Q: Which surface does this nanobody cover on its target, a lead, cadmium, zinc and mercury transporting ATPase from Bacteroidota?

Target: MKHSYKITGMSCNGCRTKVETTLNAISGVEAIVTLEPAVAQITMEKHIPTSQIQEALTKAGNYTIEMENSNDTINETMENPKEKSCCCNNKK

Starting nanobody: EVQLVESGGGLVQPGRSLTLSCAASGFTSANNRMGWYRQAPGKQRELVAAINRRHTHYADSVKGRFTISRDNAKNSIYLQMNSLRPEDTALYYCAALELAIDEEYWGQGTQVTVSS

The two are predicted to dock like this:
Amino acid sequence: MKHSYKITGMSCNGCRTKVETTLNAISGVEAIVTLEPAVAQITMEKHIPTSQIQEALTKAGNYTIEMENSNDTINETMENPKEKSCCCNNKK
Amino acid sequence: EVQLVESGGGLVQPGRSLTLSCAASGFTSANNRMGWYRQAPGKQRELVAAINRRHTHYADSVKGRFTISRDNAKNSIYLQMNSLRPEDTALYYCAALELAIDEEYWGQGTQVTVSS
């Protein structure tokens, strides 16, 4: 069973790979993450609530996930986190 | 060292088919996600198809025409491209993400040109 999720906070390919590896570390999850569009295609053995997935992403960084067919209108104009730049990766 | 070697690109007429191959070597873990990306002149690079252990994903523009497959014994992936269109013209890259170490690798690319 496959679900499409929108991801906020990914600014570069390093962020994308971090999100993808983080999602794939969740038990029973296989994920493929793209940057444009900023989307995760997540396959689950069992349904996992979006809040549980968000918890895993929050441990990895300032990433937000929501189900793509969610109809919640986000009208609050809050400043985006300071995660606009491509400095989220740990290059060695 | 992980290396990805693409092959199978070429010039074909619209409506014809091509198969791209990507042979991989040097992975340090078995859990990796592989895929095909393409970039046309003047456009951004886009994911065409991806495959992890069990599941595939396709861009909407290629669903029903392209099929990704994987041969774990040969550490290779393939992209069967059917019903090719001129807009499929691009440099096609193989890419792999070793999930355990968060390292991504790219091939050199193979050119696909669809023109009458």

A: It covers a helix, from Asn13 to Asn24, and the neighboring strands around Glu30 and Ile32. CDR3 lies on the helix and CDR2 on the strands. Numbering is sequential along each chain. All structures and binding effects here are computed, not measured.

Q: Each step modifies the parent, the best nanobody so far. What if its Leu97, resting on target Thr17, Glu20 and Thr21, becomes Ile?

A: Computed binding goes down sharply, and no reliable pose emerges. Branching next to the backbone may fit poorly against the helix.

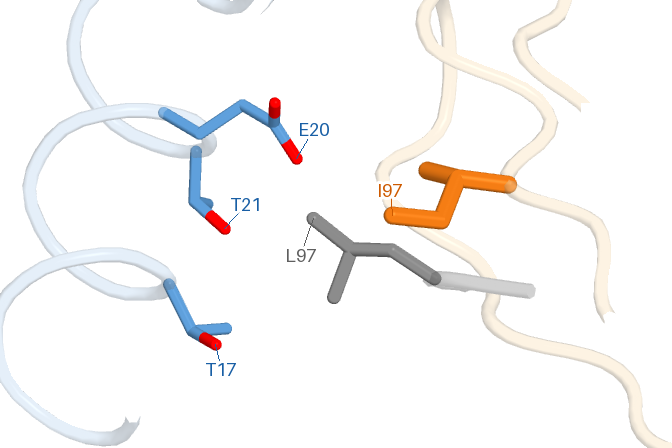
Leu97 to Ile beside target Thr17, Glu20 and Thr21, with the old side chain gray, the new orange and the target blue. The close-ups each come from a single predicted structure, whose polar contacts are dashed; only those that persist from model to model count as bonds in the text.

Q: What about Arg33 to Val with Asp102 to Trp? Arg33 forms a salt bridge with target Glu20, and Asp102 hydrogen-bonds to target Thr17.

A: The pair is computed to be very unfavorable, leaving the pose uncertain. The lost salt bridge or the added bulk could be responsible.

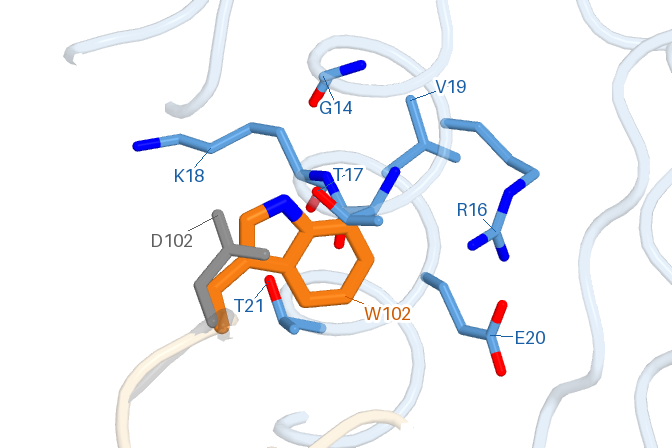
Asp102 to Trp, laid onto the parent's pose near target Thr17, Lys18 and Thr21.

Q: And Arg54 to Lys with Leu97 to His? Arg54 pairs with target Glu45, while Leu97 sits on the helix.

A: A large predicted loss follows. Without a dependable pose, contacts cannot show which swap matters more.

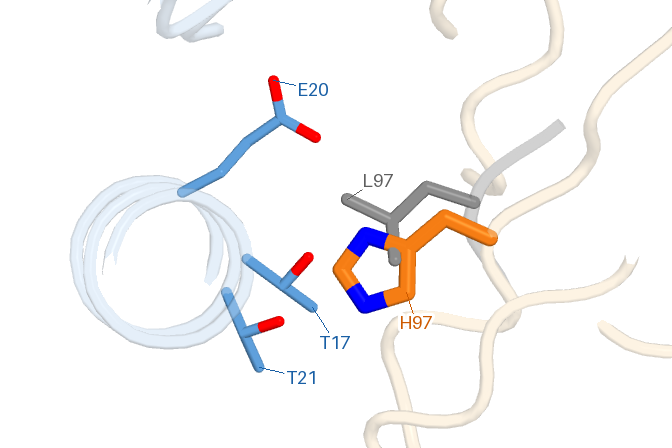
Leu97 to His near target Thr17, Glu20 and Thr21.

Q: Leu99 touches target Thr21 and Asn24, and Asp102 bonds to target Thr17. How does Leu99 to Tyr with Asp102 to Ala fare?

A: It is predicted to improve binding, and both swaps enter the parent. Tyr99 keeps leucine's contacts and adds a hydrogen bond to target Glu20, while Ala102 touches only Thr21. This step alone cannot divide the credit.

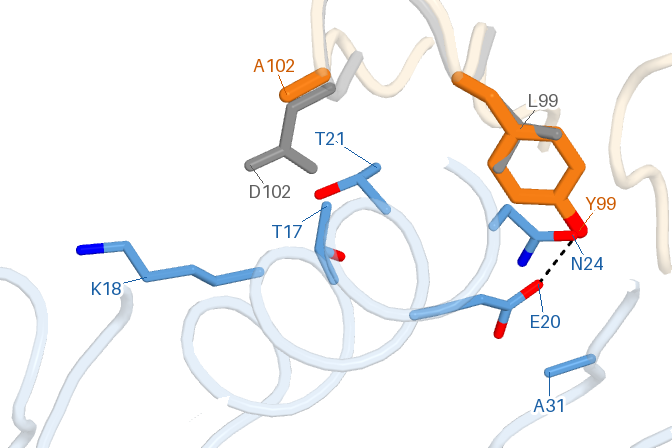
Leu99 to Tyr and Asp102 to Ala by target Thr17, Glu20, Thr21 and Asn24.

Q: Take Arg54 to His with Tyr99 to Leu. Arg54 now bridges target Glu30 and Glu45, and Tyr99 bonds to Glu20.

A: The predicted effect is negative. His54 hydrogen-bonds to Glu30 but forms neither salt bridge, and Leu99 misses Glu20. Both losses may contribute.

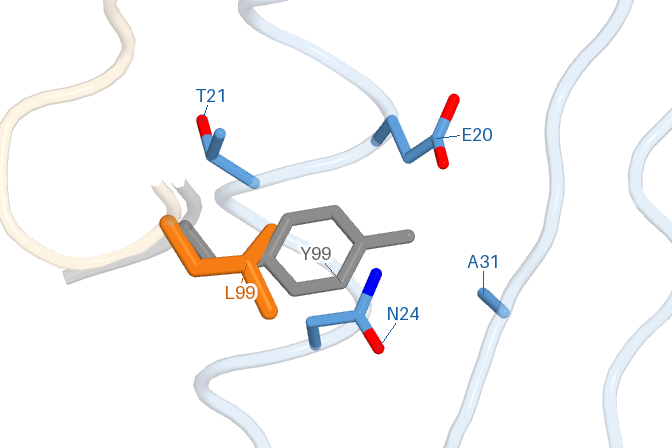
Tyr99 to Leu near target Glu20, Thr21 and Asn24.

Q: What does Tyr99 to Leu do alone, at that same contact with Glu20?

A: Computed binding goes down. Leu99 reaches only target Thr21 and Asn24. This isolates a benefit of tyrosine, probably its bond to Glu20.

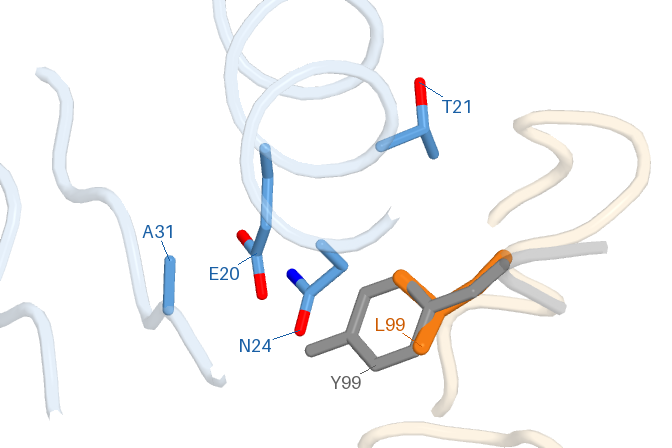
Tyr99 to Leu alone, with target Glu20, Thr21 and Asn24.

Q: His55 hydrogen-bonds to target Thr43 and lies against Lys2, Glu30, Ala31, Ile32 and Gln41. What about His55 to Leu?

A: That brings a predicted gain and is carried forward. Leu55 nestles against Glu30, Ala31, Ile32 and Thr43, and the nanobody's Ala50 and His57 regain contact with Ile32. A nonpolar side chain seems to suit this partly hydrophobic patch.

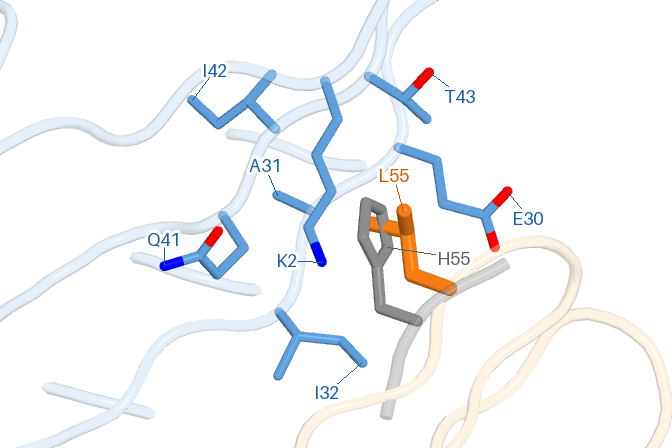
His55 to Leu among target Glu30, Ala31, Ile32 and Thr43.

Q: And Ser29 to Ile with Ala102 to Asp? Ser29 has no lasting target contact, and Ala102 touches target Thr21.

A: The pair is computed to be favorable and joins the parent. Asp102 restores the hydrogen bond to target Thr17, while Ile29 finds no steady partner. That bond is a plausible cause, though neither swap is isolated.

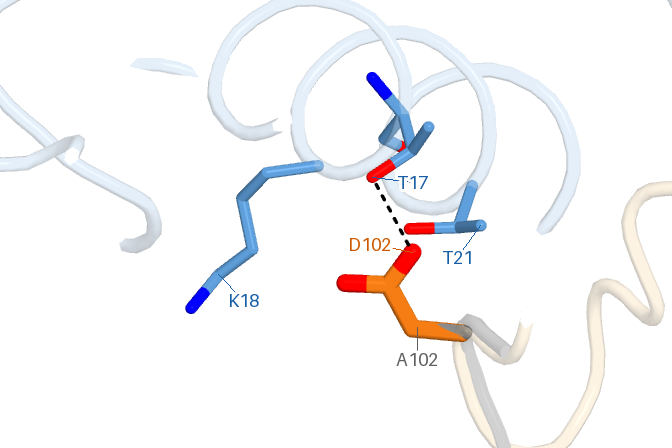
Ala102 to Asp beside target Thr17, Lys18 and Thr21.

Q: Arg54 pairs with target Glu30 and Glu45, whereas the nanobody's Ile101 has no stable contact. What of Arg54 to Asn with Ile101 to Asp?

A: They are predicted to impair binding greatly. Asn54 hydrogen-bonds to Glu30, but both salt bridges vanish, and Asp101 stays unengaged. Removing positive charge beside two glutamates may be costly, though Asp101 could also matter.

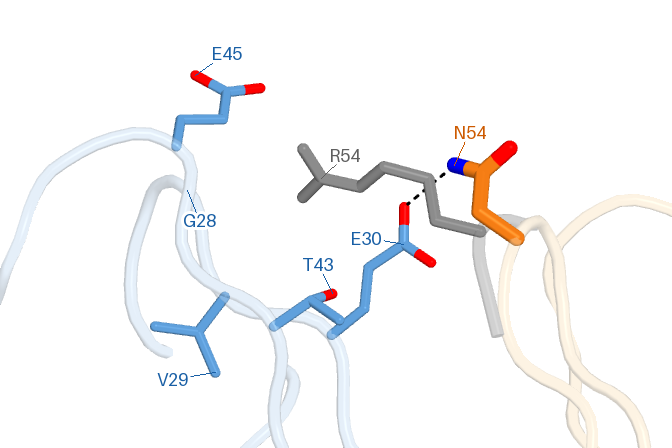
Arg54 to Asn near target Glu30, Thr43 and Glu45.

Q: Tyr99 hydrogen-bonds to target Glu20. What happens with Tyr99 to Phe?

A: Computed binding drops steeply. The ring still meets target Thr21 and Asn24 but loses Glu20. Since only the hydroxyl is removed, its hydrogen bond is the likely explanation.

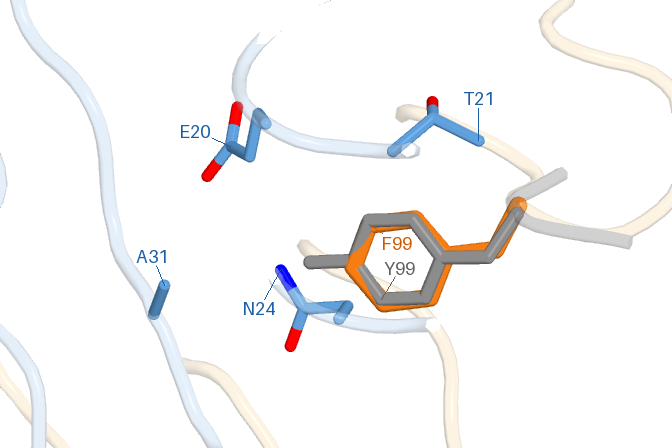
Tyr99 to Phe beside target Glu20, Thr21 and Asn24.

Q: How about Leu97 to Thr, where leucine covers target Thr17, Glu20 and Thr21?

A: The predicted effect is strongly negative. Thr97 only grazes target Arg16, Thr17 and Thr21, and the nanobody's Asp102 loses Thr17. Threonine branches early, like isoleucine, and probably lacks the reach.

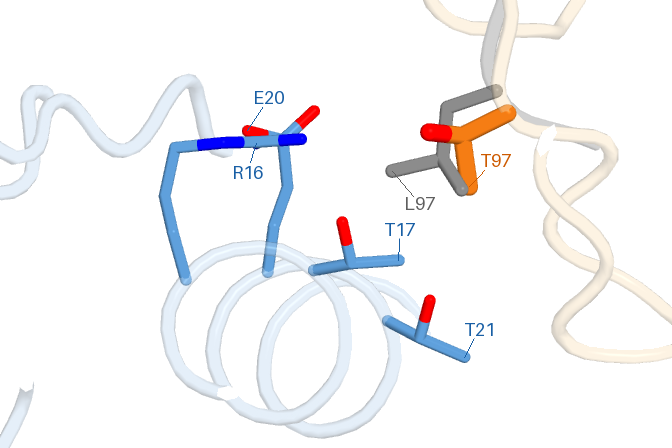
Leu97 to Thr by target Arg16, Thr17, Glu20 and Thr21.

Q: Consider Tyr99 to Met with Asp102 to Ser. The old residues bond to target Glu20 and Thr17, respectively.

A: This is a large predicted loss. Met99 touches target Thr21 and Asn24, and Ser102 bonds to Thr21, which apparently cannot replace the two original bonds.

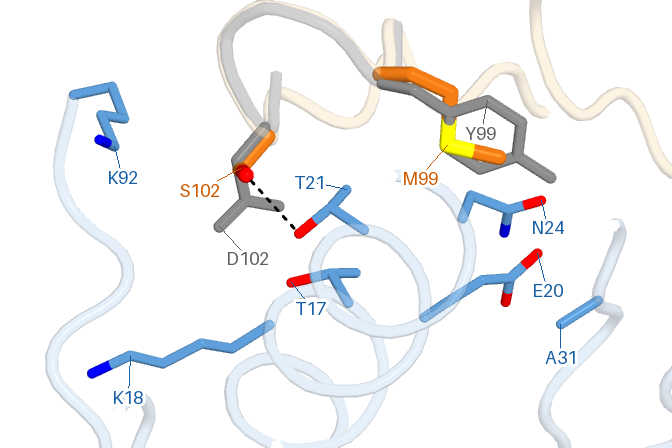
Tyr99 to Met and Asp102 to Ser near target Thr17, Glu20, Thr21 and Asn24.

Q: And Arg53 to Ala with Leu97 to Gly? Arg53 bonds to target Glu30 through its backbone, and Leu97 lies on the helix.

A: Together they are computed to be highly unfavorable, with no trustworthy pose. Alanine could keep a backbone bond, so losing leucine's side chain is the likelier cause, though unproven.

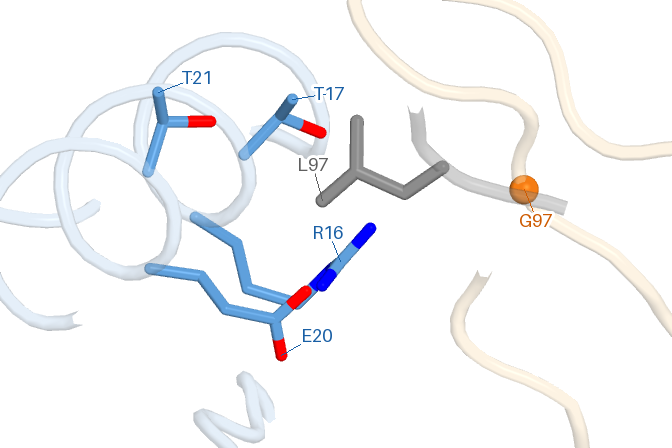
Leu97 to Gly near target Arg16, Thr17, Glu20 and Thr21.

Q: What about Leu97 to Gln, at that helix contact, with Glu103 to Tyr? Glu103 forms a salt bridge with target Lys92.

A: Computed binding is about unchanged, so the parent stays. Gln97 hydrogen-bonds to target Arg16, Thr21 and the Thr17 backbone, Tyr103 leans on target Lys91, and the nanobody's Asp102 loses Thr17. The new contacts may offset the lost ones.

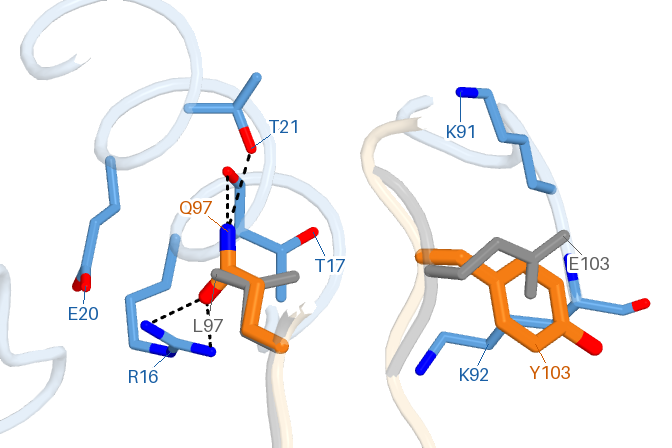
Leu97 to Gln and Glu103 to Tyr with target Arg16, Thr17, Thr21, Lys91 and Lys92.

Q: Ile51 only brushes target Ile32. What does Ile51 to Trp do?

A: It is predicted to impair binding severely. Trp51 also scarcely reaches Ile32, so its own contacts do not explain this. Its bulk may disturb CDR2, where Asn52 and Arg53 each lose a contact with target Glu30.

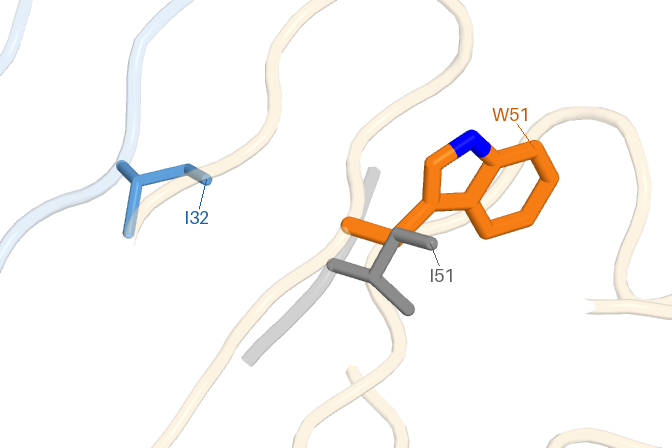
Ile51 to Trp beside target Ile32.

Q: Asp102 bonds to target Thr17 and touches Thr21. How does Asp102 to Glu compare?

A: The predicted effect is roughly neutral, and the parent keeps Asp. The longer Glu102 gives up Thr17 for a salt bridge with target Lys18, seemingly an even trade.

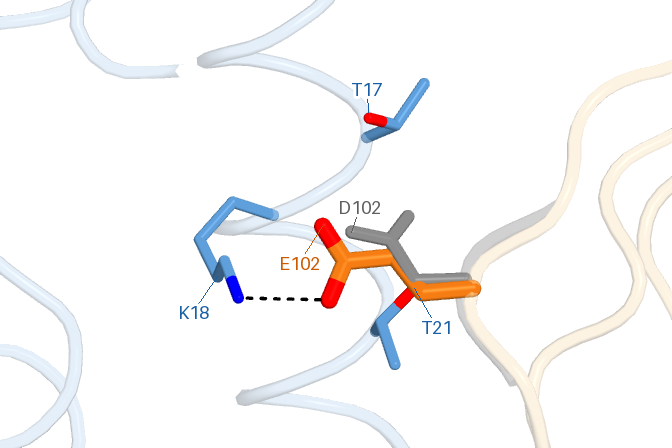
Asp102 to Glu by target Thr17, Lys18 and Thr21.

Q: And Asn52 to Ser with Tyr99 to Glu? Asn52 bonds to target Glu30 and the Ala31 backbone, and Tyr99 to target Glu20.

A: Computed binding goes far down, and the pose is unresolved. Serine may be too short for those bonds, and Glu99 may repel Glu20.

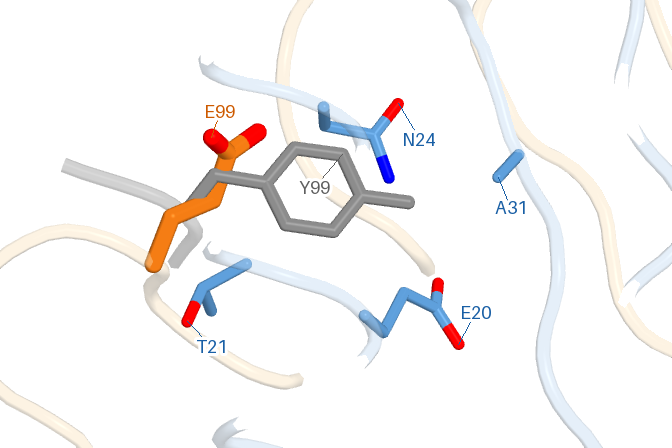
Tyr99 to Glu, laid onto the parent's pose near target Glu20, Thr21 and Asn24.

Q: What about Tyr99 to Met with Asp102 to Arg, changing the partners of target Glu20 and Thr17?

A: There is a predicted loss. Met99 again misses Glu20, while Arg102 lies along target Thr17, Lys18 and Thr21. That broader contact may explain why the loss is milder than with Ser102.

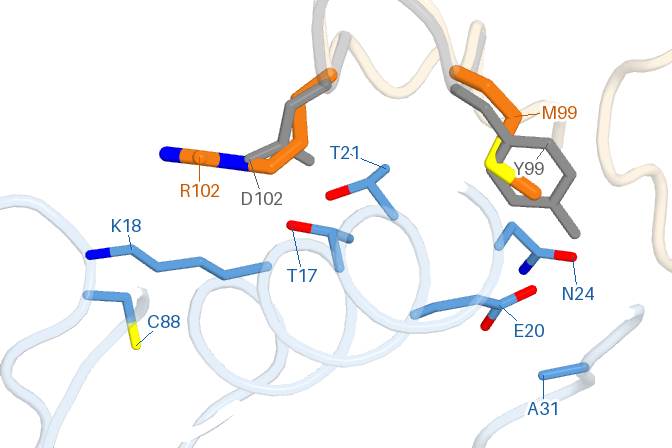
Tyr99 to Met and Asp102 to Arg near target Thr17, Lys18, Glu20 and Thr21.

Q: What of Asn52 to Phe, where asparagine meets target Glu30, Ala31 and Ile32?

A: The swap is computed to be very unfavorable, yielding no convincing pose. The ring cannot make asparagine's hydrogen bonds and probably crowds the strand.

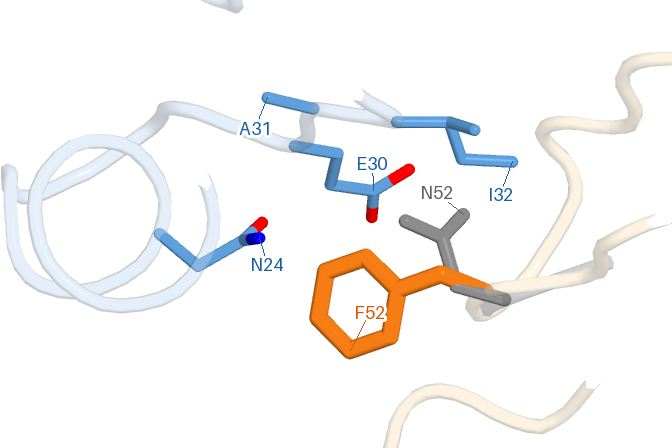
Asn52 to Phe among target Asn24, Glu30, Ala31 and Ile32.

Q: Which design is best overall?

A: The one carrying Ser29 to Ile, His55 to Leu and Leu99 to Tyr, with Asp102 restored. It shows a large predicted gain over the start, and its interface is modelled with confidence.

Its sequence: EVQLVESGGGLVQPGRSLTLSCAASGFTIANNRMGWYRQAPGKQRELVAAINRRLTHYADSVKGRFTISRDNAKNSIYLQMNSLRPEDTALYYCAALEYAIDEEYWGQGTQVTVSS

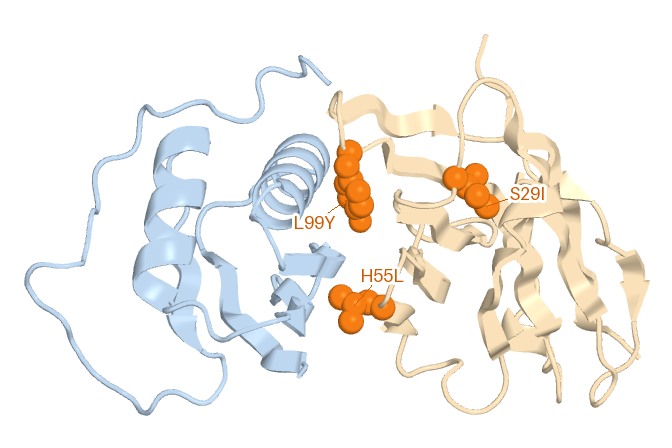
The final complex, with the target pale blue, the nanobody pale orange and side chains that differ from the start as orange spheres.

Q: What does this target want from a binder?

A: Along the helix, the predictions favor tyrosine at binder position 99, with its hydroxyl reaching target Glu20, and leucine at 97, although glutamine holds level there when paired with Tyr103. Position 102 accepts either Asp or Glu. The binder's Arg33 and Glu104 add salt bridges to target Glu20 and Arg16, though neither is varied alone.

On the strands, they favor a compact hydrogen-bonding Asn52, a nonpolar Leu55 over target Ile32, and Arg54 between target Glu30 and Glu45, though the evidence for Arg54 comes only from paired swaps. They disfavor early-branching side chains at 97, bulky rings at 51 or 52, and any swap at 99 that gives up the bond to Glu20.